Fitting a helical minibinder to the small subunit of 3-isopropylmalate dehydratase

How does a small protein cover a surface that is oily in one place and charged right beside it? That was the problem posed by this site on the 3-isopropylmalate dehydratase small subunit. Its leucines, isoleucines and aromatic rings offered surface to hide from water, while its arginines and other polar groups would need partners if their water were taken away. Every effect on binding described here was predicted by computer, as was every structure, and none was measured.

The target sequence was: MNKAWKFGDDVSTDAIIPGRYLTLNKPEKLAEHVFENERENFADKVEEGDYIVAGENFGCGSSREHAPLAIKGAGIKAIIAKSFARIFYRNAINLGILAIECGETDEIEEEDELEINKNTITDKTKDKTFEIEKKPEFIEEIVQKDGLLPYVKEEYLDV

The starting binder, 83 residues long, was: GYGKAYRILEEAKRFIEEAEKDGEMPAIEKLSQAIDYLLRVEQIQINLKEKKNYDPEAFEVYKEADVVRKMLHAFIRKVAEAQ

Computed backbone of the complex, before any changes:
Amino acid sequence: MNKAWKFGDDVSTDAIIPGRYLTLNKPEKLAEHVFENERENFADKVEEGDYIVAGENFGCGSSREHAPLAIKGAGIKAIIAKSFARIFYRNAINLGILAIECGETDEIEEEDELEINKNTITDKTKDKTFEIEKKPEFIEEIVQKDGLLPYVKEEYLDV
Amino acid sequence: GYGKAYRILEEAKRFIEEAEKDGEMPAIEKLSQAIDYLLRVEQIQINLKEKKNYDPEAFEVYKEADVVRKMLHAFIRKVAEAQ
Repeated sequence: MNKAWKFGDDVSTDAIIPGRYLTLNKPEKLAEHVFENERENFADKVEEGDYIVAGENFGCGSSREHAPLAIKGAGIKAIIAKSFARIFYRNAINLGILAIECGETDEIEEEDELEINKNTITDKTKDKTFEIEKKPEFIEEIVQKDGLLPYVKEEYLDV
Repeated sequence: GYGKAYRILEEAKRFIEEAEKDGEMPAIEKLSQAIDYLLRVEQIQINLKEKKNYDPEAFEVYKEADVVRKMLHAFIRKVAEAQ
């Protein structure tokens, strides 16, 4: 729990979820195949509350909502990367996935225990803290509300 | 100048008009684009907050941005209500 899964640069949407699974629509079904060609038994080993830590351009390649949906279904608490492909970032936020830009992800290693607080990432294994950029308040609210549609319903409707 | 600001405001208004005609665009995509425009329109107002007090053209852009901001909020509410 709360452990880092370390990846490199240019992790494509196809690497996250192979194209043959794009007929699946449920997060829990997609999650059974997340990273299946990149990490042996990732779906069996990943635990609720774990983190993805990556380099540049996470989520590159084709624009498919199935990729962030699979990650959400696997119980990943946040994705921490040096940068994100624009459309992947938008899709992740819309699904309520915490996507954090951090230029110092090279200092985080596989299986490090992490904690995210407001504007910091703490690597508890290495006893190091990294500052993260403050996001616009409404982005934080969308993530807190578990996605764009829940956010909009709460903010714009009396229900 | 203020040309970029006026283009953003015009694009936002055109987006609302096209999206309200209920094309094939899913509700989540309508909301996502509306929020993107809202961010950009609010940034225009932030950038002009002081200047609008002494530059008449900045004041007019600020006022137009406020109209568009309200249109975006109303559009988002309408889309949300249909869900």

The binder met the target with its second and third helices. Each trial made one or two mutations in the best design so far, which we will call the incumbent.

The first trial paired p.Ile76Glu with p.Glu81Asp in the third helix, where Ile76 lay against the target's Val152 and Tyr156, and Glu81 against its Leu157. Computed binding went down. The variant could not be placed reliably on the target. Putting a carboxylate against nonpolar side chains was a likely cost, though the shortening at position 81 may also have mattered.

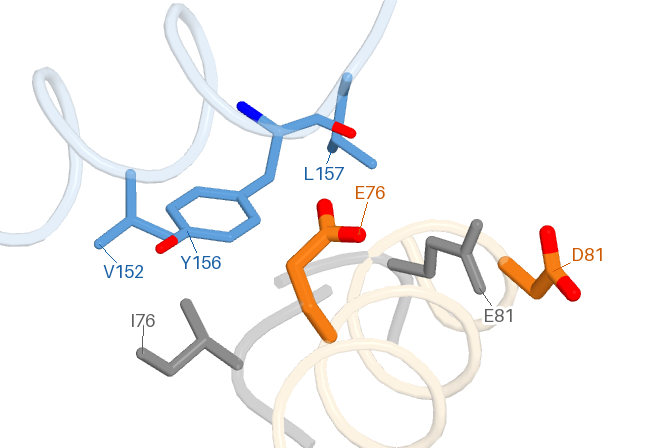
The mutations p.Ile76Glu and p.Glu81Asp are overlaid on the earlier pose, with old side chains in gray, new ones in orange, and target Val152, Tyr156 and Leu157 in blue. In every panel, a dashed line is a polar contact in that particular model; the text goes by what most predictions agree on, which may be fewer bonds.

The second trial combined p.Ala80Gly and p.Glu81Tyr, replacing neighbors that both touched the target's Leu157. The pair was computed to be unfavorable, and no dependable bound arrangement emerged. Glycine removes a methyl group and tends to loosen a helix, while tyrosine adds bulk, so either could have been responsible.

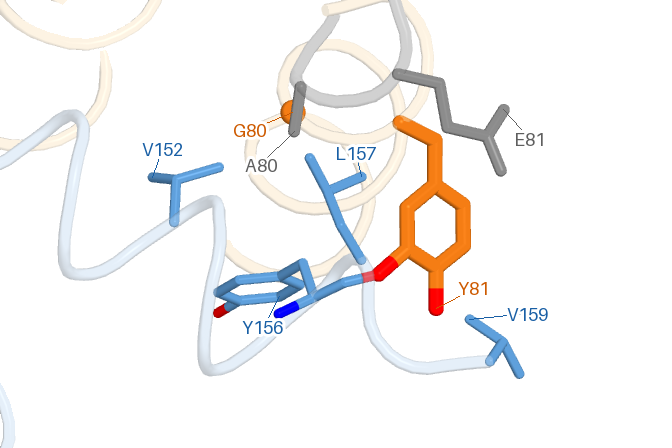
The mutations p.Ala80Gly and p.Glu81Tyr appear with target Val152, Tyr156, Leu157 and Val159.

The third trial made p.Asp36Tyr in the second helix and p.His73Lys in the third. Asp36 had formed a salt bridge with the target's Arg86, and His73 had rested on its Tyr156 and hydrogen-bonded to it. Computed binding went up sharply, and this became the incumbent. Tyr36 spread across the target's Arg86, Tyr89 and Arg90, while Lys73 stayed against Tyr156 without the hydrogen bond. Elsewhere, binder Ile28 reached target Leu149, binder Glu42 met target Pro136, and binder Gln43 hydrogen-bonded to target Glu133, although binder Leu31 left target Leu148. Broader contact plausibly explained the gain, but this trial could not divide the credit.

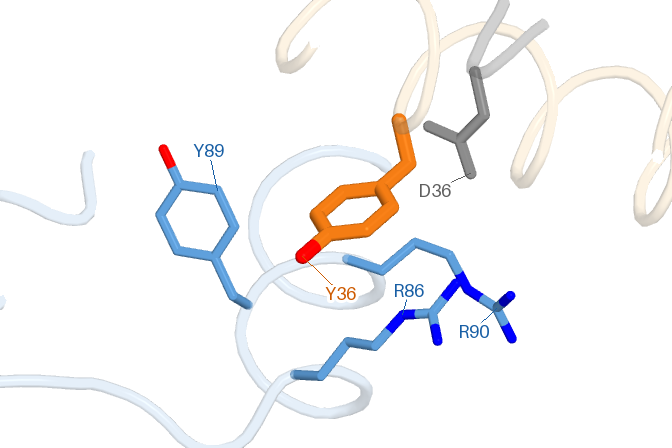
The mutation p.Asp36Tyr is shown with target Arg86, Tyr89 and Arg90.

The fourth trial, p.Glu81Lys, reversed the charge of a side chain lying on the target's Leu157. It was computed to be strongly unfavorable, and the binder's position became uncertain. Contact with a leucine did not explain a preference in charge. Perhaps the glutamate had steadied its own helix, one turn from the binder's Arg77.

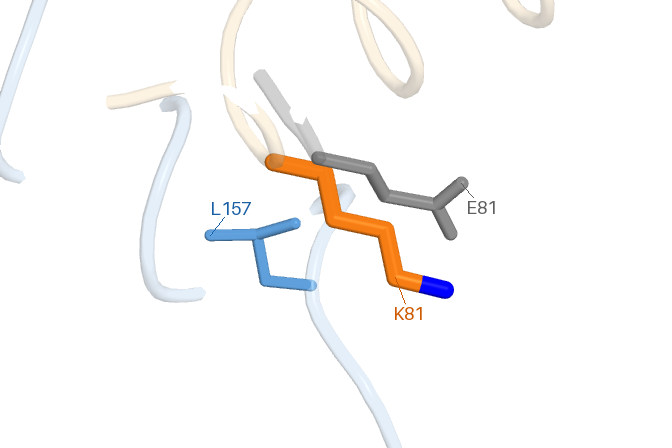
The mutation p.Glu81Lys is shown beside target Leu157.

The fifth trial, p.Pro26Ser, changed a loop residue that had no lasting contact with the target. Computed binding went down steeply, with no trustworthy placement of the binder. Proline restricts the backbone, so it may have helped to position the second helix from outside the interface.

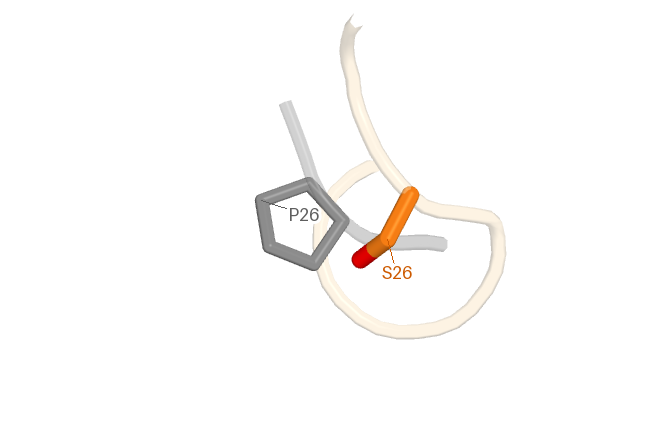
The mutation p.Pro26Ser is shown with no target residue near enough to draw.

The sixth trial brought p.Ile28Glu and p.Asn53Asp to opposite ends of the second helix. Ile28 had touched the target's Leu149, whereas Asn53 had no regular partner on the target. The pair was computed to be favorable, and both mutations were carried forward. Glu28 still lay against Leu149, Asp53 remained out of contact, and binder Ile35 regained a contact with target Phe138 seen in the starting design. These small differences left the cause unclear. The added negative charge might have suited a site bearing arginines and lysines, with glutamate's methylene groups preserving some packing.

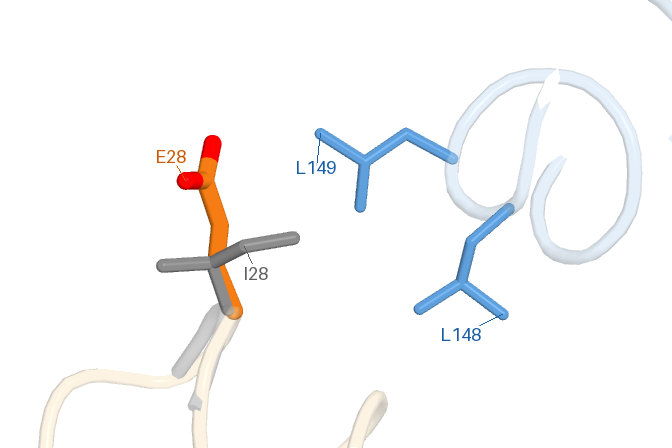
The mutation p.Ile28Glu appears with target Leu148 and Leu149.

The seventh trial joined p.Gln43His to p.Glu81Leu. Gln43 had touched the target's Glu133 and hydrogen-bonded to the backbone of its Lys134, while Glu81 sat against its Leu157. The result was computed to be highly unfavorable, and the model gave no clear bound arrangement. Histidine may have missed glutamine's hydrogen-bond geometry, but the loss of the acid at position 81 was another candidate.

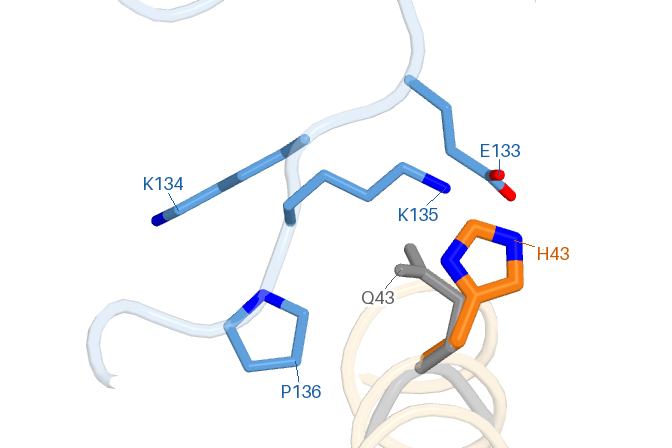
The mutation p.Gln43His is overlaid on the earlier pose beside target Glu133, Lys134, Lys135 and Pro136.

In the eighth trial came p.Leu31Met and p.Ile76Leu. Both original residues touched the target's Val152, and Ile76 also touched its Tyr156. Computed binding went down by a wide margin. Met31 kept Val152 and added target Leu149, and binder Ile35 reached target Tyr151, but Leu76 held only Tyr156. The fit around Val152 may have depended on side-chain shape in a way that new contacts elsewhere could not repay.

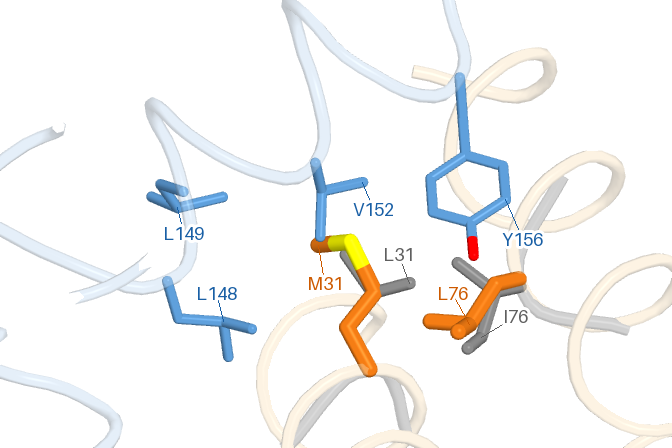
The mutations p.Leu31Met and p.Ile76Leu appear among target Leu148, Leu149, Val152 and Tyr156.

The ninth trial, p.Tyr36Asp, restored the original acid in place of a ring then resting on the target's Tyr89 and Arg90. Computed binding was essentially unchanged, so the incumbent kept its tyrosine. Asp36 recovered the salt bridge to target Arg86 and touched Arg90. Binder Arg40 also met Arg86, while binder Gln43 left target Glu133. Apparently an ion pair could stand in for aromatic packing. That hinted that Lys73 had mattered in the third trial, although it was never tested alone and the background had since changed.

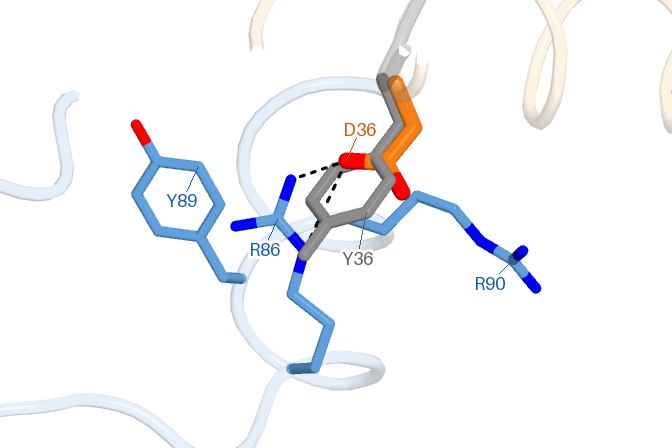
The mutation p.Tyr36Asp is shown with target Arg86, Tyr89 and Arg90.

The tenth trial repeated p.Tyr36Asp, again taking the ring off the target's Tyr89 and Arg90, and added p.Val61Ile at a third-helix position with no stable target contact. The combination was computed to be about neutral. Asp36 engaged target Arg86 and Arg90 as before, and Ile61 found no partner. Binder Ile35 lost target Phe138, and binder Gln43 lost target Glu133. The same exchange of packing for charge seemed to apply, and neither mutation was kept.

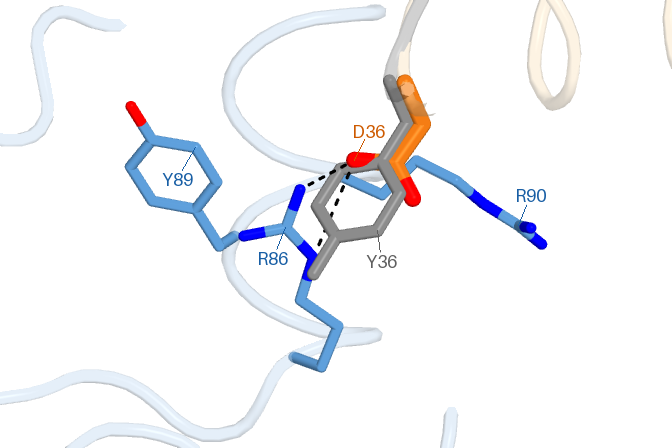
The mutation p.Tyr36Asp from this pair appears beside target Arg86, Tyr89 and Arg90.

The eleventh trial made p.Ile76Arg and p.Glu81Gln, where the isoleucine had covered the target's Val152 and Tyr156 and the glutamate its Leu157. Computed binding went down. Arg76 lay on Tyr156 and hydrogen-bonded to it but left Val152, and Gln81 fell out of contact. The whole binder shifted: its Leu31 met target Leu157, its Gln33 hydrogen-bonded to target Arg90, and its Arg7 approached the like charge of target Arg86. Gone were the salt bridge from binder Glu29 to Arg90, the hydrogen bond from binder Ser32 to target Asn94, and the packing of binder Tyr36 on target Tyr89. The new bonds probably did not cover those losses.

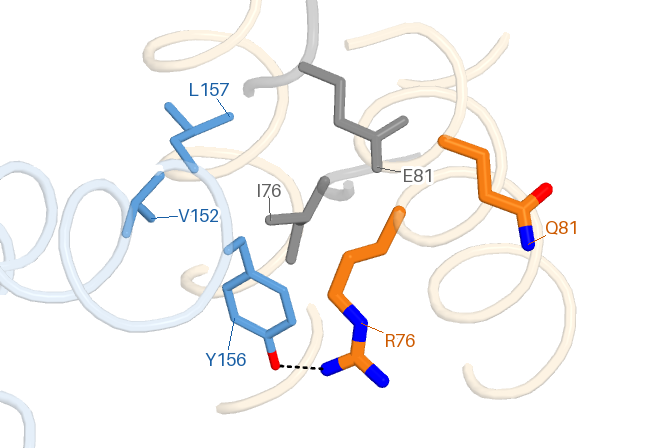
The mutations p.Ile76Arg and p.Glu81Gln are shown with target Val152, Tyr156 and Leu157.

The twelfth trial, p.Leu31Ile, moved the branch point of a side chain touching the target's Val152. This was computed to be unfavorable. Ile31 kept Val152 and even added target Leu148, so the contacts did not explain the result. Branching next to the backbone may have suited the helix or its packing less well.

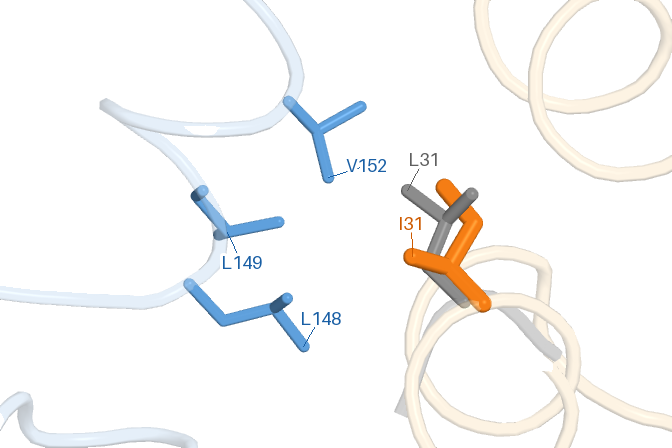
The mutation p.Leu31Ile appears with target Leu148, Leu149 and Val152.

The thirteenth trial, p.Glu29Gln, put an amide in place of the acid paired with the target's Arg90. Computed binding went down markedly, and the binder could no longer be placed with any certainty. Because the two side chains are nearly the same size, the lost charge was the likeliest cause.

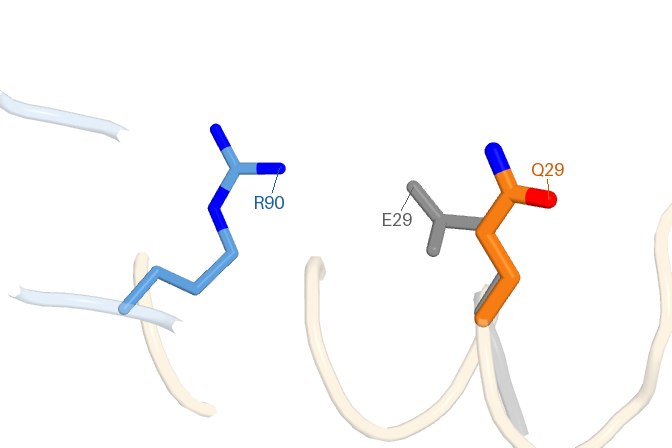
The mutation p.Glu29Gln is shown beside target Arg90.

The fourteenth trial combined p.Ile35Leu with p.Glu81Lys. Ile35 had nestled against the target's Phe138 and Leu148, and Glu81 against its Leu157. Together they were computed to be strongly unfavorable. Both new residues kept those partners, but binder Glu29 lost its salt bridge to target Arg90. Since Lys81 alone had been costly earlier, Leu35 could not be blamed on this evidence.

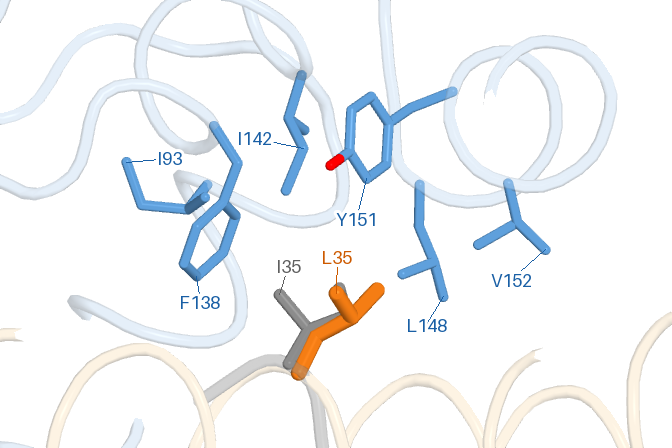
The mutation p.Ile35Leu appears among target Ile93, Phe138, Ile142, Leu148, Tyr151 and Val152.

The fifteenth trial, p.Tyr36Glu, returned to the ring lying on the target's Tyr89 and Arg90. Computed binding went down a long way, leaving no reliable picture of the complex. Aspartate had been tolerated, so negative charge alone was an unlikely cause. Glutamate's extra methylene may have misplaced the carboxylate without supplying the broad face of a ring.

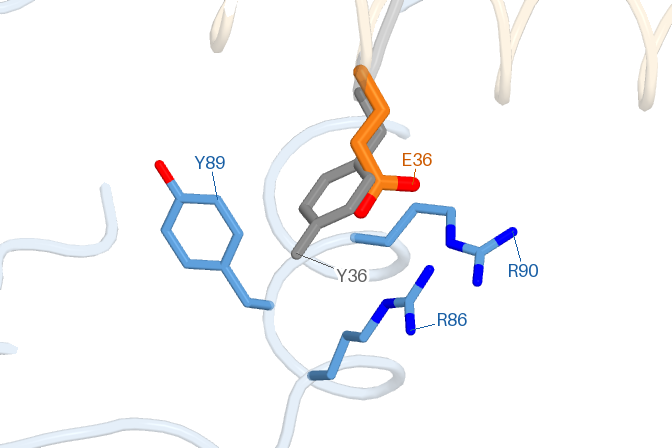
The mutation p.Tyr36Glu is shown with target Arg86, Tyr89 and Arg90.

The sixteenth trial, p.Leu39Ile, altered a second-helix residue touching the target's Tyr89, Pro136 and Ile139. Computed binding went up, and the variant became the incumbent. Ile39 kept Ile139 and exchanged the other partners for target Ile93 and Phe138, while binder Gln43 slipped off target Glu133. The new branching probably fitted this nonpolar patch better. The same substitution had been computed to be unfavorable at position 31, a reminder that its value depended on the surroundings.

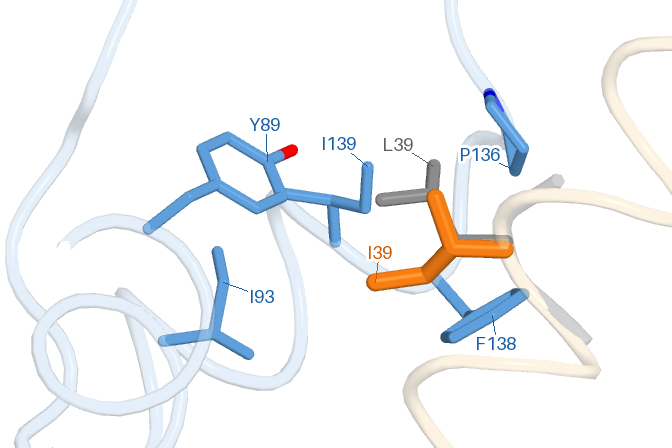
The mutation p.Leu39Ile appears among target Tyr89, Ile93, Pro136, Phe138 and Ile139.

That variant was the best design overall, carrying p.Ile28Glu, p.Asp36Tyr, p.Leu39Ile, p.Asn53Asp and p.His73Lys. Its predicted binding was far better than that of the starting design, and its interface was modelled with confidence.

Its sequence was: GYGKAYRILEEAKRFIEEAEKDGEMPAEEKLSQAIYYLIRVEQIQINLKEKKDYDPEAFEVYKEADVVRKMLKAFIRKVAEAQ

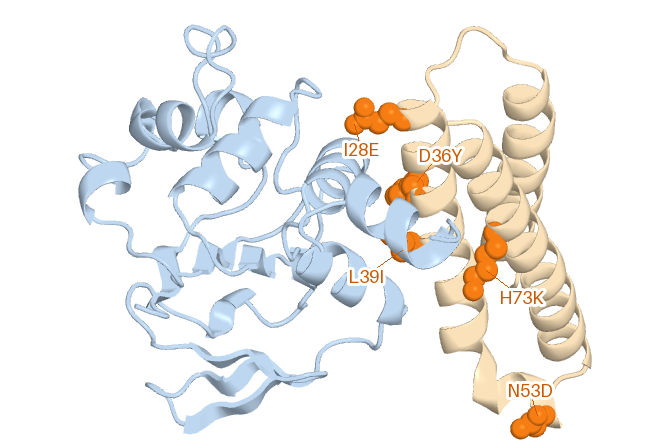
The final complex shows the target in pale blue and the binder in pale orange, with side chains that differ from the start as orange spheres.

So what did this target want from a binder? The predictions favored a nonpolar center with particular shapes: binder Leu31 on target Val152, binder Ile39 on target Ile93, Phe138 and Ile139, binder Ile35 on target Phe138 and Leu148, and binder Ile76 on target Val152 and Tyr156. The first two preferences rested on single mutations, the others only on pairs. Around that center, they favored an acid at binder position 29 for target Arg90, and either tyrosine or aspartate at position 36. The best model also kept hydrogen bonds from binder Ser32 to target Arg90 and Asn94 and from binder Gln43 to the backbone of target Lys134. Its Lys73 and Arg77 lay along the target's Tyr156, and its Ala80 and Glu81 against the target's Leu157.

The predictions argued against glutamine at binder position 29, isoleucine at 31, glutamate at 36, lysine at 81 and serine in place of the loop's Pro26, and less directly against a charge at 76. Even an exchange between close chemical relatives could move computed binding in either direction.